The chemical problem at this site was one of mixed character. The target, an MBL fold metallo-hydrolase (possibly just one domain of it), presented a surface built largely of strands, where aromatic and aliphatic side chains lay among acids and arginines. A binder had to cover the greasy groups without stranding the charged ones away from water.

Target sequence: MKFKILNIDVQHYKPRNRTIGVIWLANDENIFIDSGLNQMTLRNTFDDIRELTPKEKKAIQEIIKDNLQIIEF

Starting design, a helical minibinder of 92 residues: NNRAKIASYMLNKVINYGLEVLKEVKGMSEEEKKEKLEEAIFMMVPLSYPFLTPKQKEIFLKKVKEAKEKAKNAEEYEKVLKIVIEVLKEFA

Modelled complex:
Amino acid sequence: MKFKILNIDVQHYKPRNRTIGVIWLANDENIFIDSGLNQMTLRNTFDDIRELTPKEKKAIQEIIKDNLQIIEF
Amino acid sequence: NNRAKIASYMLNKVINYGLEVLKEVKGMSEEEKKEKLEEAIFMMVPLSYPFLTPKQKEIFLKKVKEAKEKAKNAEEYEKVLKIVIEVLKEFA
């Protein structure tokens, strides 16, 4: 399945080495990412949640790897 | 708008987590309390950040960094957590 991405709001947090954020999709859907929980979940228009497939996860990792802002606090 | 409603919902969940941690630490030793509070602060920031506007992100990080930089003991870390909660409540 191809995702229609509107905005990527995913960052890397240095203190705990975690990648966490939200990819905002068309139709009020989103993908939540938390590397510490090994989680990439799609929330659809009806608030149903599913884990991304391995193929989908690979595609998302490729999309975000070049644009991760690093946040230290 | 729908994105704003989702953000408010998610920020309130993070706020409630912080409030539960404040209740949980009230019986802990100084060392346990400090460790638990530090962990909670580290988790609440990344979990709330994607649901903030760019301006809110800037304000949030500035206030957290300033408060955390001063904290050395459990009492001061508790104040940091309360600041995090207070700021998120304003945004939610």

All structures and binding effects here were computational predictions, not experimental measurements.

At the start, the binder's first helix lay against target Trp24 and Asp28, its second crossed the strands from Phe73 to Val22, and its third reached target Asp9 and Ile71 through Phe73. A script chose the substitutions, and each trial was compared with the parent, the best design up to that point.

## Trial 1: Y9K+P46A

The predicted verdict on Y9K+P46A was improved binding, and this variant became the parent. Binder Tyr9 had made no steady contact, and Lys9 only grazed target Phe46. In the second helix, Ala46 kept proline's contacts with target Tyr13 and Ile20 but lost Phe73. Nearby, binder Phe42 gained target Ile20, and binder Glu39 paired with target Arg18. Removing a proline may have let the helix settle, though neither substitution was tested alone.

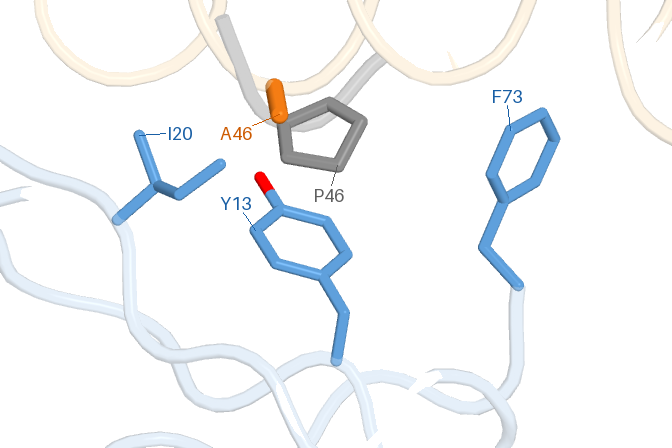
P46A beside target Tyr13, Ile20 and Phe73, with the old side chain gray, the new one orange and target residues blue. Here and below, any dashes link polar atoms that lie close in one sampled model; the discussion ignores those that don't recur across predictions.

## Trial 2: F42L

The computed consequence of F42L was greatly weakened binding. Binder Phe42 had nestled among target Tyr13, Arg16, Arg18, Ile20 and Phe73. Leucine kept the others but missed Ile20. Hydrophobicity alone apparently could not replace the ring's reach and flat shape.

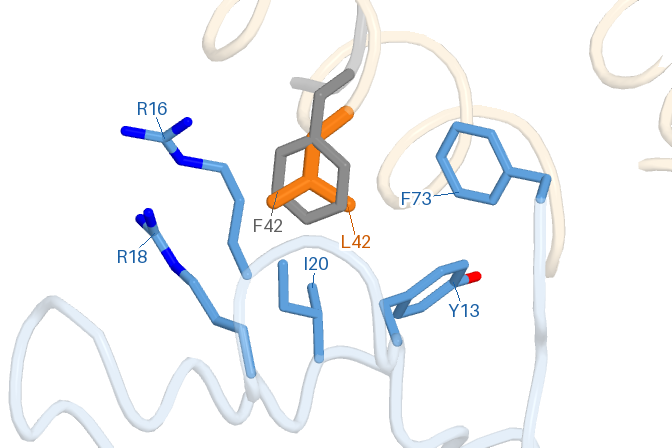
F42L with target Tyr13, Arg16, Arg18, Ile20 and Phe73.

## Trial 3: F42D

The F42D variant showed reduced binding in the prediction. Binder Asp42 hydrogen-bonded to target Tyr13 and formed a salt bridge with Arg16, but gave up Arg18, Ile20 and Phe73. Binder Glu39 also lost its salt bridges to those arginines. The new polar bonds may explain why aspartate cost less than leucine.

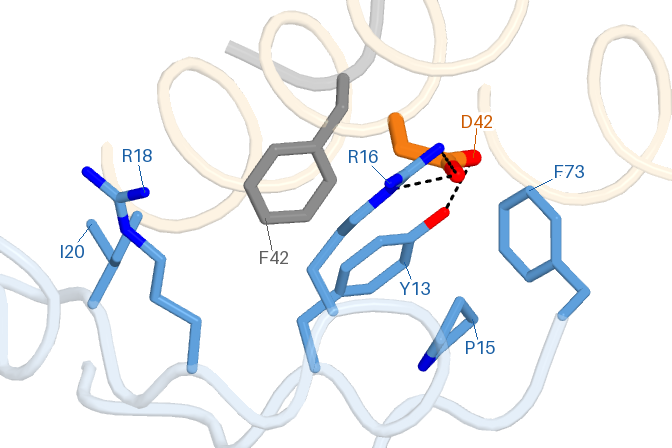
F42D with target Tyr13, Arg16, Arg18, Ile20 and Phe73.

## Trial 4: I6T+F42Y

For the I6T+F42Y variant, predicted binding deteriorated. In the first helix, Thr6 retained target Trp24 but lost isoleucine's contact with Thr45. Binder Tyr42 kept most of phenylalanine's neighbours, exchanging target Ile20 for Pro15. The added hydroxyl may have shifted the ring, but either substitution could have caused the loss.

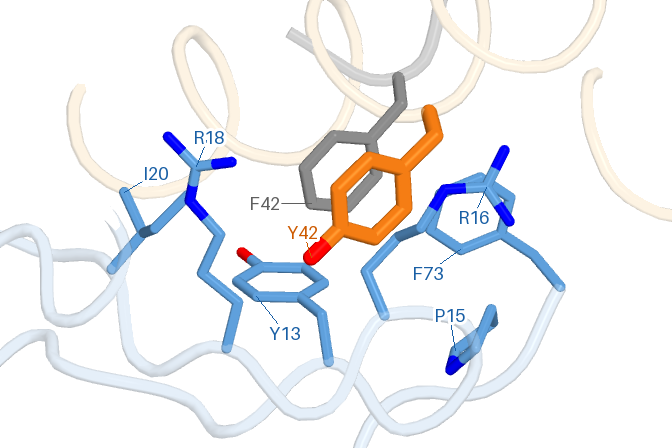
F42Y with target Tyr13, Pro15, Arg16, Arg18, Ile20 and Phe73.

## Trial 5: F42S+M43D

What F42S+M43D did was sharply reduce modelled binding. Of the ring's former partners, binder Ser42 reached only target Arg16. Next door, Asp43 traded methionine's contact with target Ile20 for salt bridges to Arg16 and Arg18. Exposed ion pairs compete with water, and these seemingly could not repay the lost packing.

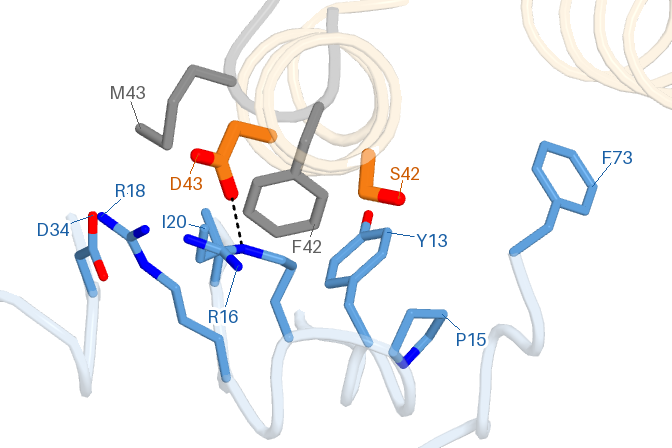
F42S and M43D with target Tyr13, Arg16, Arg18, Ile20 and Phe73.

## Trial 6: M43F+P50G

For M43F+P50G, the computed verdict was much worse binding. Binder Phe43 left target Ile20 and merely brushed Arg18 and Asp34. Binder Pro50 had rested against target Asp9, Gly21 and Val22, whereas glycine offered only a backbone hydrogen bond to Trp24. Both positions thus lost packing, and their shares of the cost could not be separated.

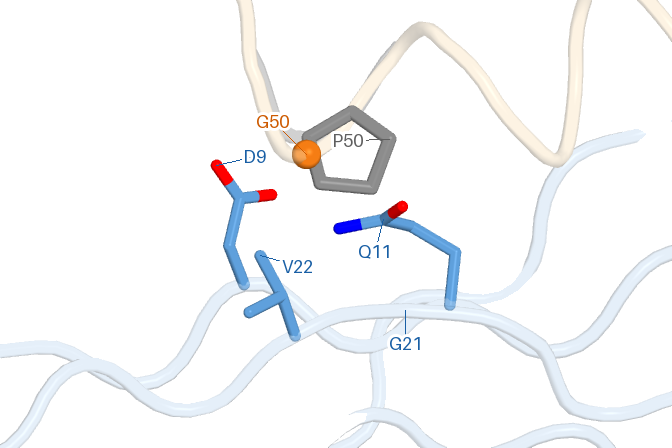
P50G with target Asp9, Gln11, Gly21 and Val22.

## Trial 7: K9Y+M43D

The predicted consequence of K9Y+M43D was roughly preserved binding, and the parent was retained. The restored binder Tyr9 lay against target Phe46, while Asp43 lost target Ile20 and only skimmed Arg18. Unless the effects cancelled, neither Lys9 nor Met43 was essential, which cast suspicion on F42S in trial 5.

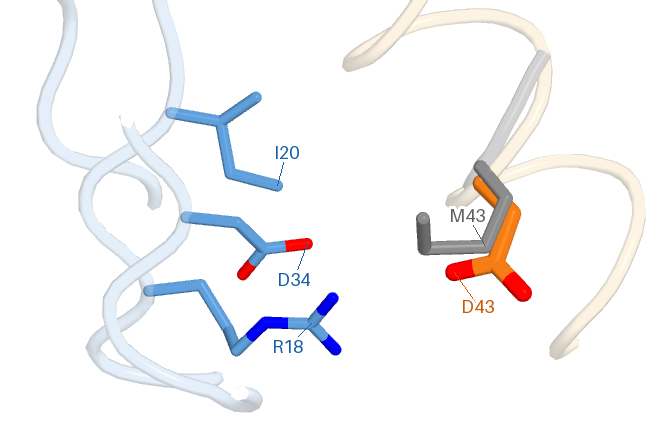
M43D with target Arg18, Ile20 and Asp34.

## Trial 8: I41E+P50Y

The I41E+P50Y variant showed lower computed binding. Binder Ile41 had touched target Phe73, but glutamate found no steady partner. Binder Tyr50 kept proline's contacts and added target Phe32, while in the first helix Asn2 and Ile6 lost target Asp28 and Trp24, respectively. Lost packing at position 41 or displacement by the bulkier tyrosine could each have been responsible.

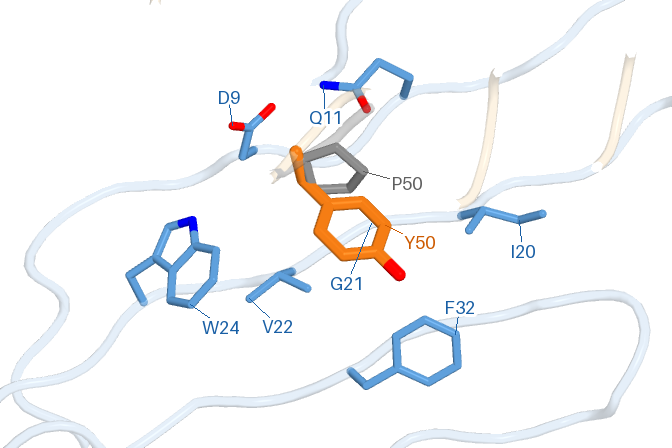
P50Y with target Asp9, Gly21, Val22, Trp24 and Phe32.

## Trial 9: F42S+Y49W

For the F42S+Y49W variant, modelled binding deteriorated severely. Binder Trp49 preserved tyrosine's packing against target Gln11 and Ile71 and added a hydrogen bond to Gln11. Binder Ser42 replaced the ring's contacts with a hydrogen bond to the backbone of target Phe73. Serine was the likelier culprit, leaving tryptophan's own effect uncertain.

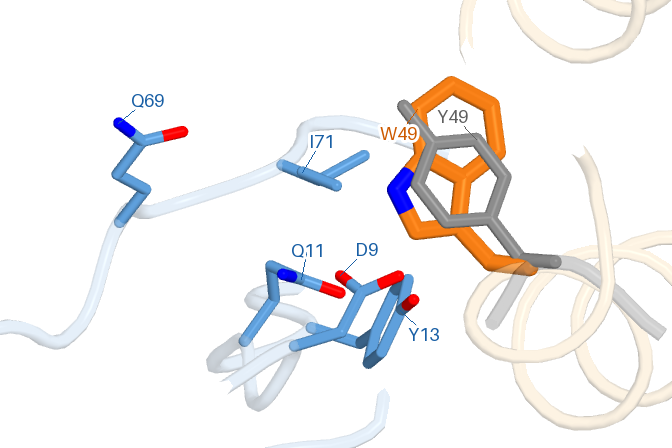
Y49W with target Asp9, Gln11, Tyr13, Gln69 and Ile71.

## Trial 10: Y49Q

What Y49Q did was cut predicted binding steeply. Binder Tyr49 had lain against target Gln11 and Ile71, whereas glutamine made only glancing contact with these and with Asp9 and Tyr13. A flexible amide apparently could not cover this stretch of strand as a rigid ring had.

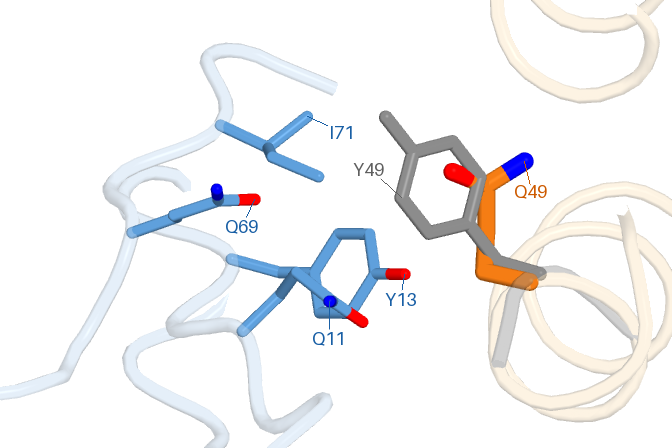
Y49Q with target Gln11, Tyr13, Gln69 and Ile71.

## Trial 11: F42S

The modelled verdict on F42S alone was far worse binding. Binder Ser42 scarcely reached target Arg16 and Phe73, abandoning Tyr13, Arg18 and Ile20. This substitution was therefore sufficient for a loss as large as those in trials 5 and 9, presumably because it vacated the space the ring had filled.

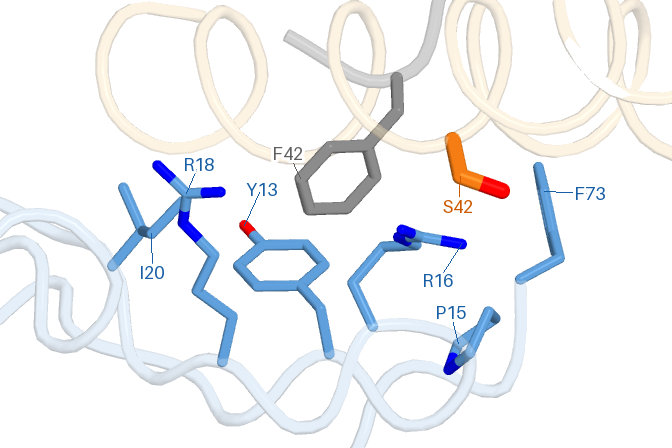
F42S with target Tyr13, Arg16, Arg18, Ile20 and Phe73.

## Trial 12: I41P

The computed consequence of I41P was drastically weakened binding. Binder Pro41 kept only a faint contact with target Phe73, and binder Phe42 and Pro50 lost target Ile20 and Asp9, respectively. Proline lacks the amide hydrogen used in helical hydrogen bonding, so it may have distorted the second helix as well as removing isoleucine's packing.

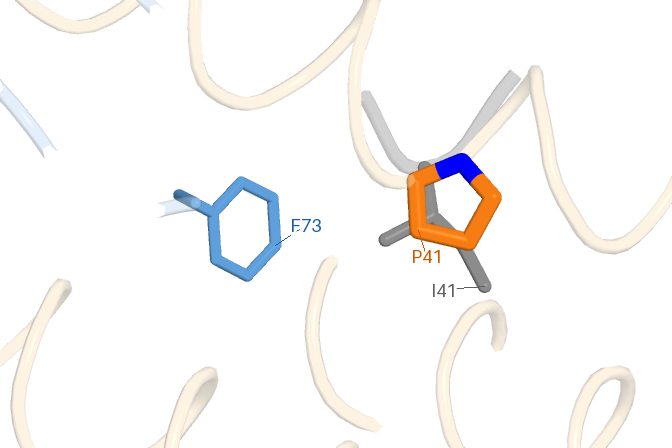
I41P beside target Phe73.

## Trial 13: A46W+K68I

The A46W+K68I variant showed greatly reduced predicted binding. Binder Ala46 had fitted against target Tyr13 and Ile20, and Lys68, in the third helix, had touched target Phe73 while sitting near the like charge of Arg16. The variant could not be placed reliably on the target, so its contacts offered no explanation. Crowding by tryptophan was plausible but unproven.

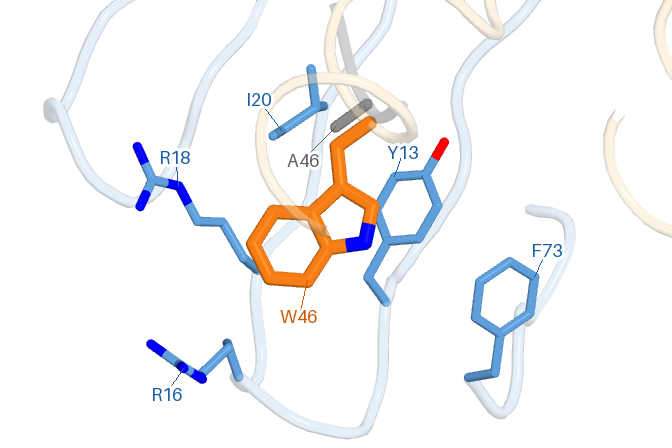
A46W with target Tyr13, Arg16, Arg18, Ile20 and Phe73.

## Trial 14: R3P+F42S

For the R3P+F42S variant, computed binding fell a long way. Binder Arg3 had leaned on target Trp24, which proline hardly reached. Binder Ser42 touched target Arg16 and hydrogen-bonded to the Phe73 backbone, but again missed Tyr13, Arg18 and Ile20. Since F42S was so costly alone, little could be concluded about R3P.

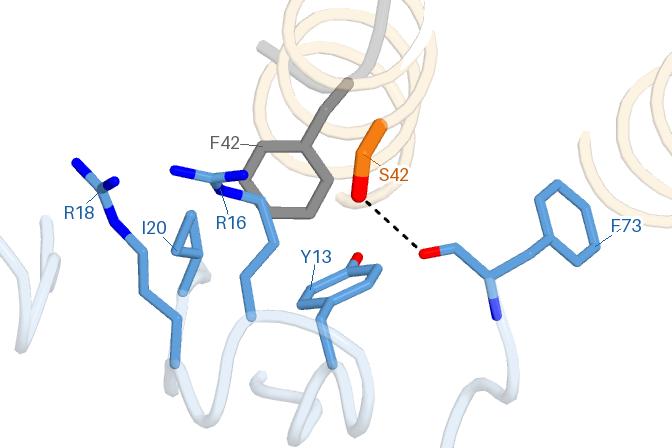
F42S with target Tyr13, Arg16, Arg18, Ile20 and Phe73.

## Trial 15: N2Y+K5R

What N2Y+K5R did was boost predicted binding, and this variant became the parent. Binder Asn2 had contacted only target Asp28. Tyr2 spread across target Trp24, Asp28 and Glu29, hydrogen-bonding to Asn30 and the Asp28 backbone. Binder Lys5 had lacked a steady partner, whereas Arg5 formed a salt bridge with target Asp47. Either or both may have secured the first helix.

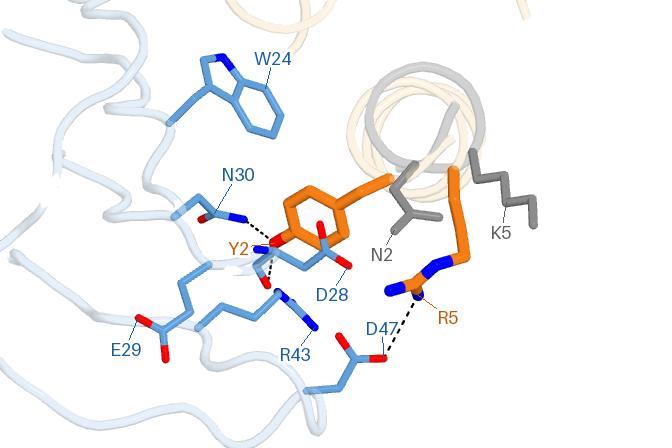
N2Y and K5R with target Trp24, Asp28, Glu29, Asn30 and Asp47.

## Trial 16: L47Y

The computed verdict on L47Y was improved binding, so it too was carried forward. Binder Leu47 had touched only target Phe32. Tyrosine also reached Ile20 and Asp34, hydrogen-bonding to the latter. Binder Phe51 gained target Phe32, although binder Glu39 lost its salt bridge to target Arg16. Tyrosine seemed to match this mixed patch, offering a ring to the nonpolar groups and a hydroxyl to the acid.

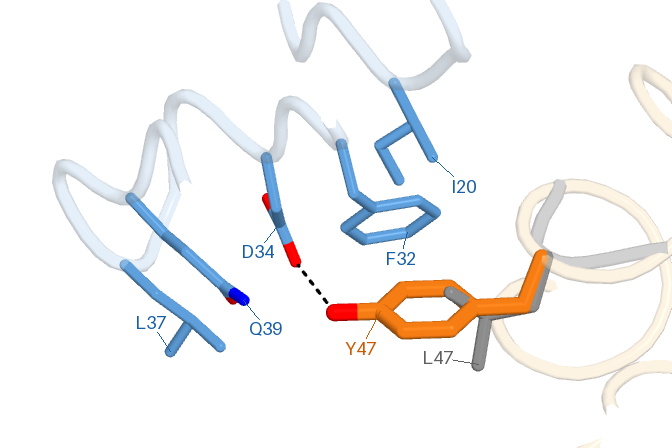
L47Y with target Ile20, Phe32, Asp34, Leu37 and Gln39.

## Trial 17: F42H

The modelled consequence of F42H was weakened binding. In the new parent, binder Phe42 contacted target Tyr13, Arg16, Arg18 and Ile20, whereas histidine lay against Pro15, Arg16 and Phe73. New hydrogen bonds from binder Ala46 and Tyr47 did not make up the difference. Like every other replacement here, this smaller, more polar ring missed target Ile20.

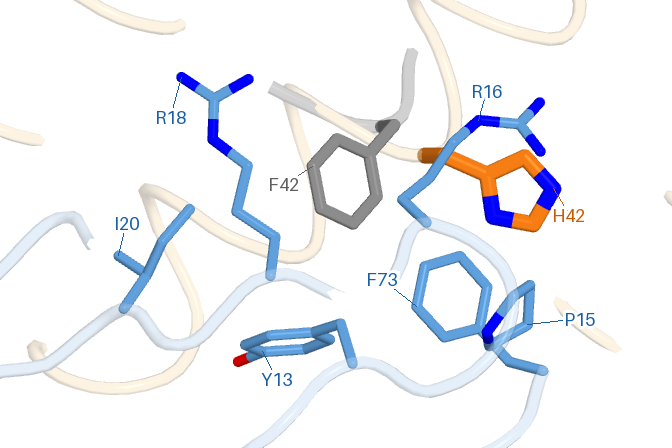
F42H with target Tyr13, Pro15, Arg16, Arg18, Ile20 and Phe73.

## Trial 18: K33R+S48A

The K33R+S48A variant showed essentially unchanged predicted binding and was not adopted. Neither position, both in the binder's second helix, held a steady target contact before or after, which probably explained the indifference.

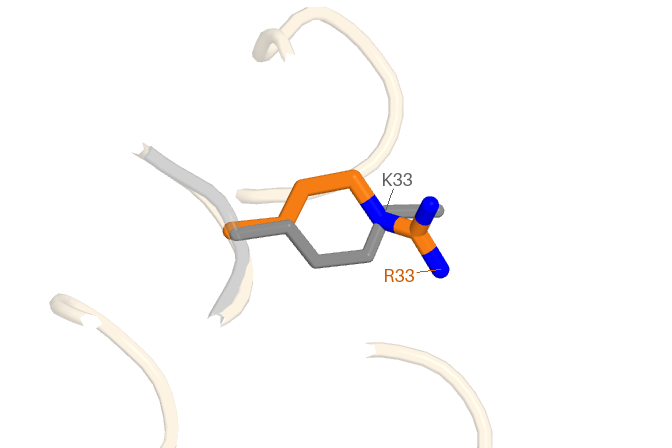
K33R, with no target residue close enough to be drawn.

## What the target wanted

The best design came from trial 16. It carried N2Y+K5R+Y9K+P46A+L47Y and was predicted to bind far better than the start, with a confidently modelled interface.

Final design: NYRARIASKMLNKVINYGLEVLKEVKGMSEEEKKEKLEEAIFMMVAYSYPFLTPKQKEIFLKKVKEAKEKAKNAEEYEKVLKIVIEVLKEFA

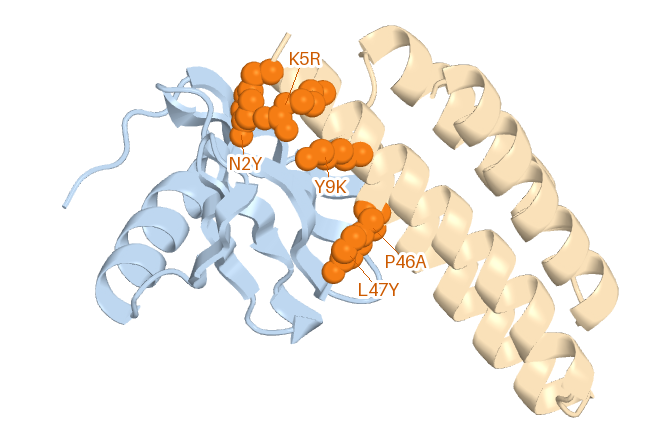
The whole final complex, with the target pale blue, the binder pale orange and side chains that differ from the start as orange spheres.

The predictions favored aromatic side chains along the binder's second helix. Position 42 wanted phenylalanine, reaching target Ile20 beside Tyr13, Arg16 and Arg18. Position 49 preferred tyrosine to glutamine over target Gln11 and Ile71, and position 47 gained from a tyrosine linking target Ile20, Phe32 and Asp34. Around these rings, the favored design kept Ile41 against target Phe73, a small Ala46 against Tyr13 and Ile20, and Pro50 over Gly21, though the evidence at 46 and 50 came only from paired substitutions.

In the first helix, the predictions favored Tyr2 and Arg5 together, facing target Trp24, Asp28 and Asp47. Binder positions 9 and 43 appeared more forgiving, as did 33 and 48.

The changes to avoid were any tested replacement of binder Phe42, proline at 41, glutamine at 49 and, less certainly, bulk at 46. New hydrogen bonds and salt bridges were associated with better predicted binding when the central rings stayed in place, but never made up for losing one.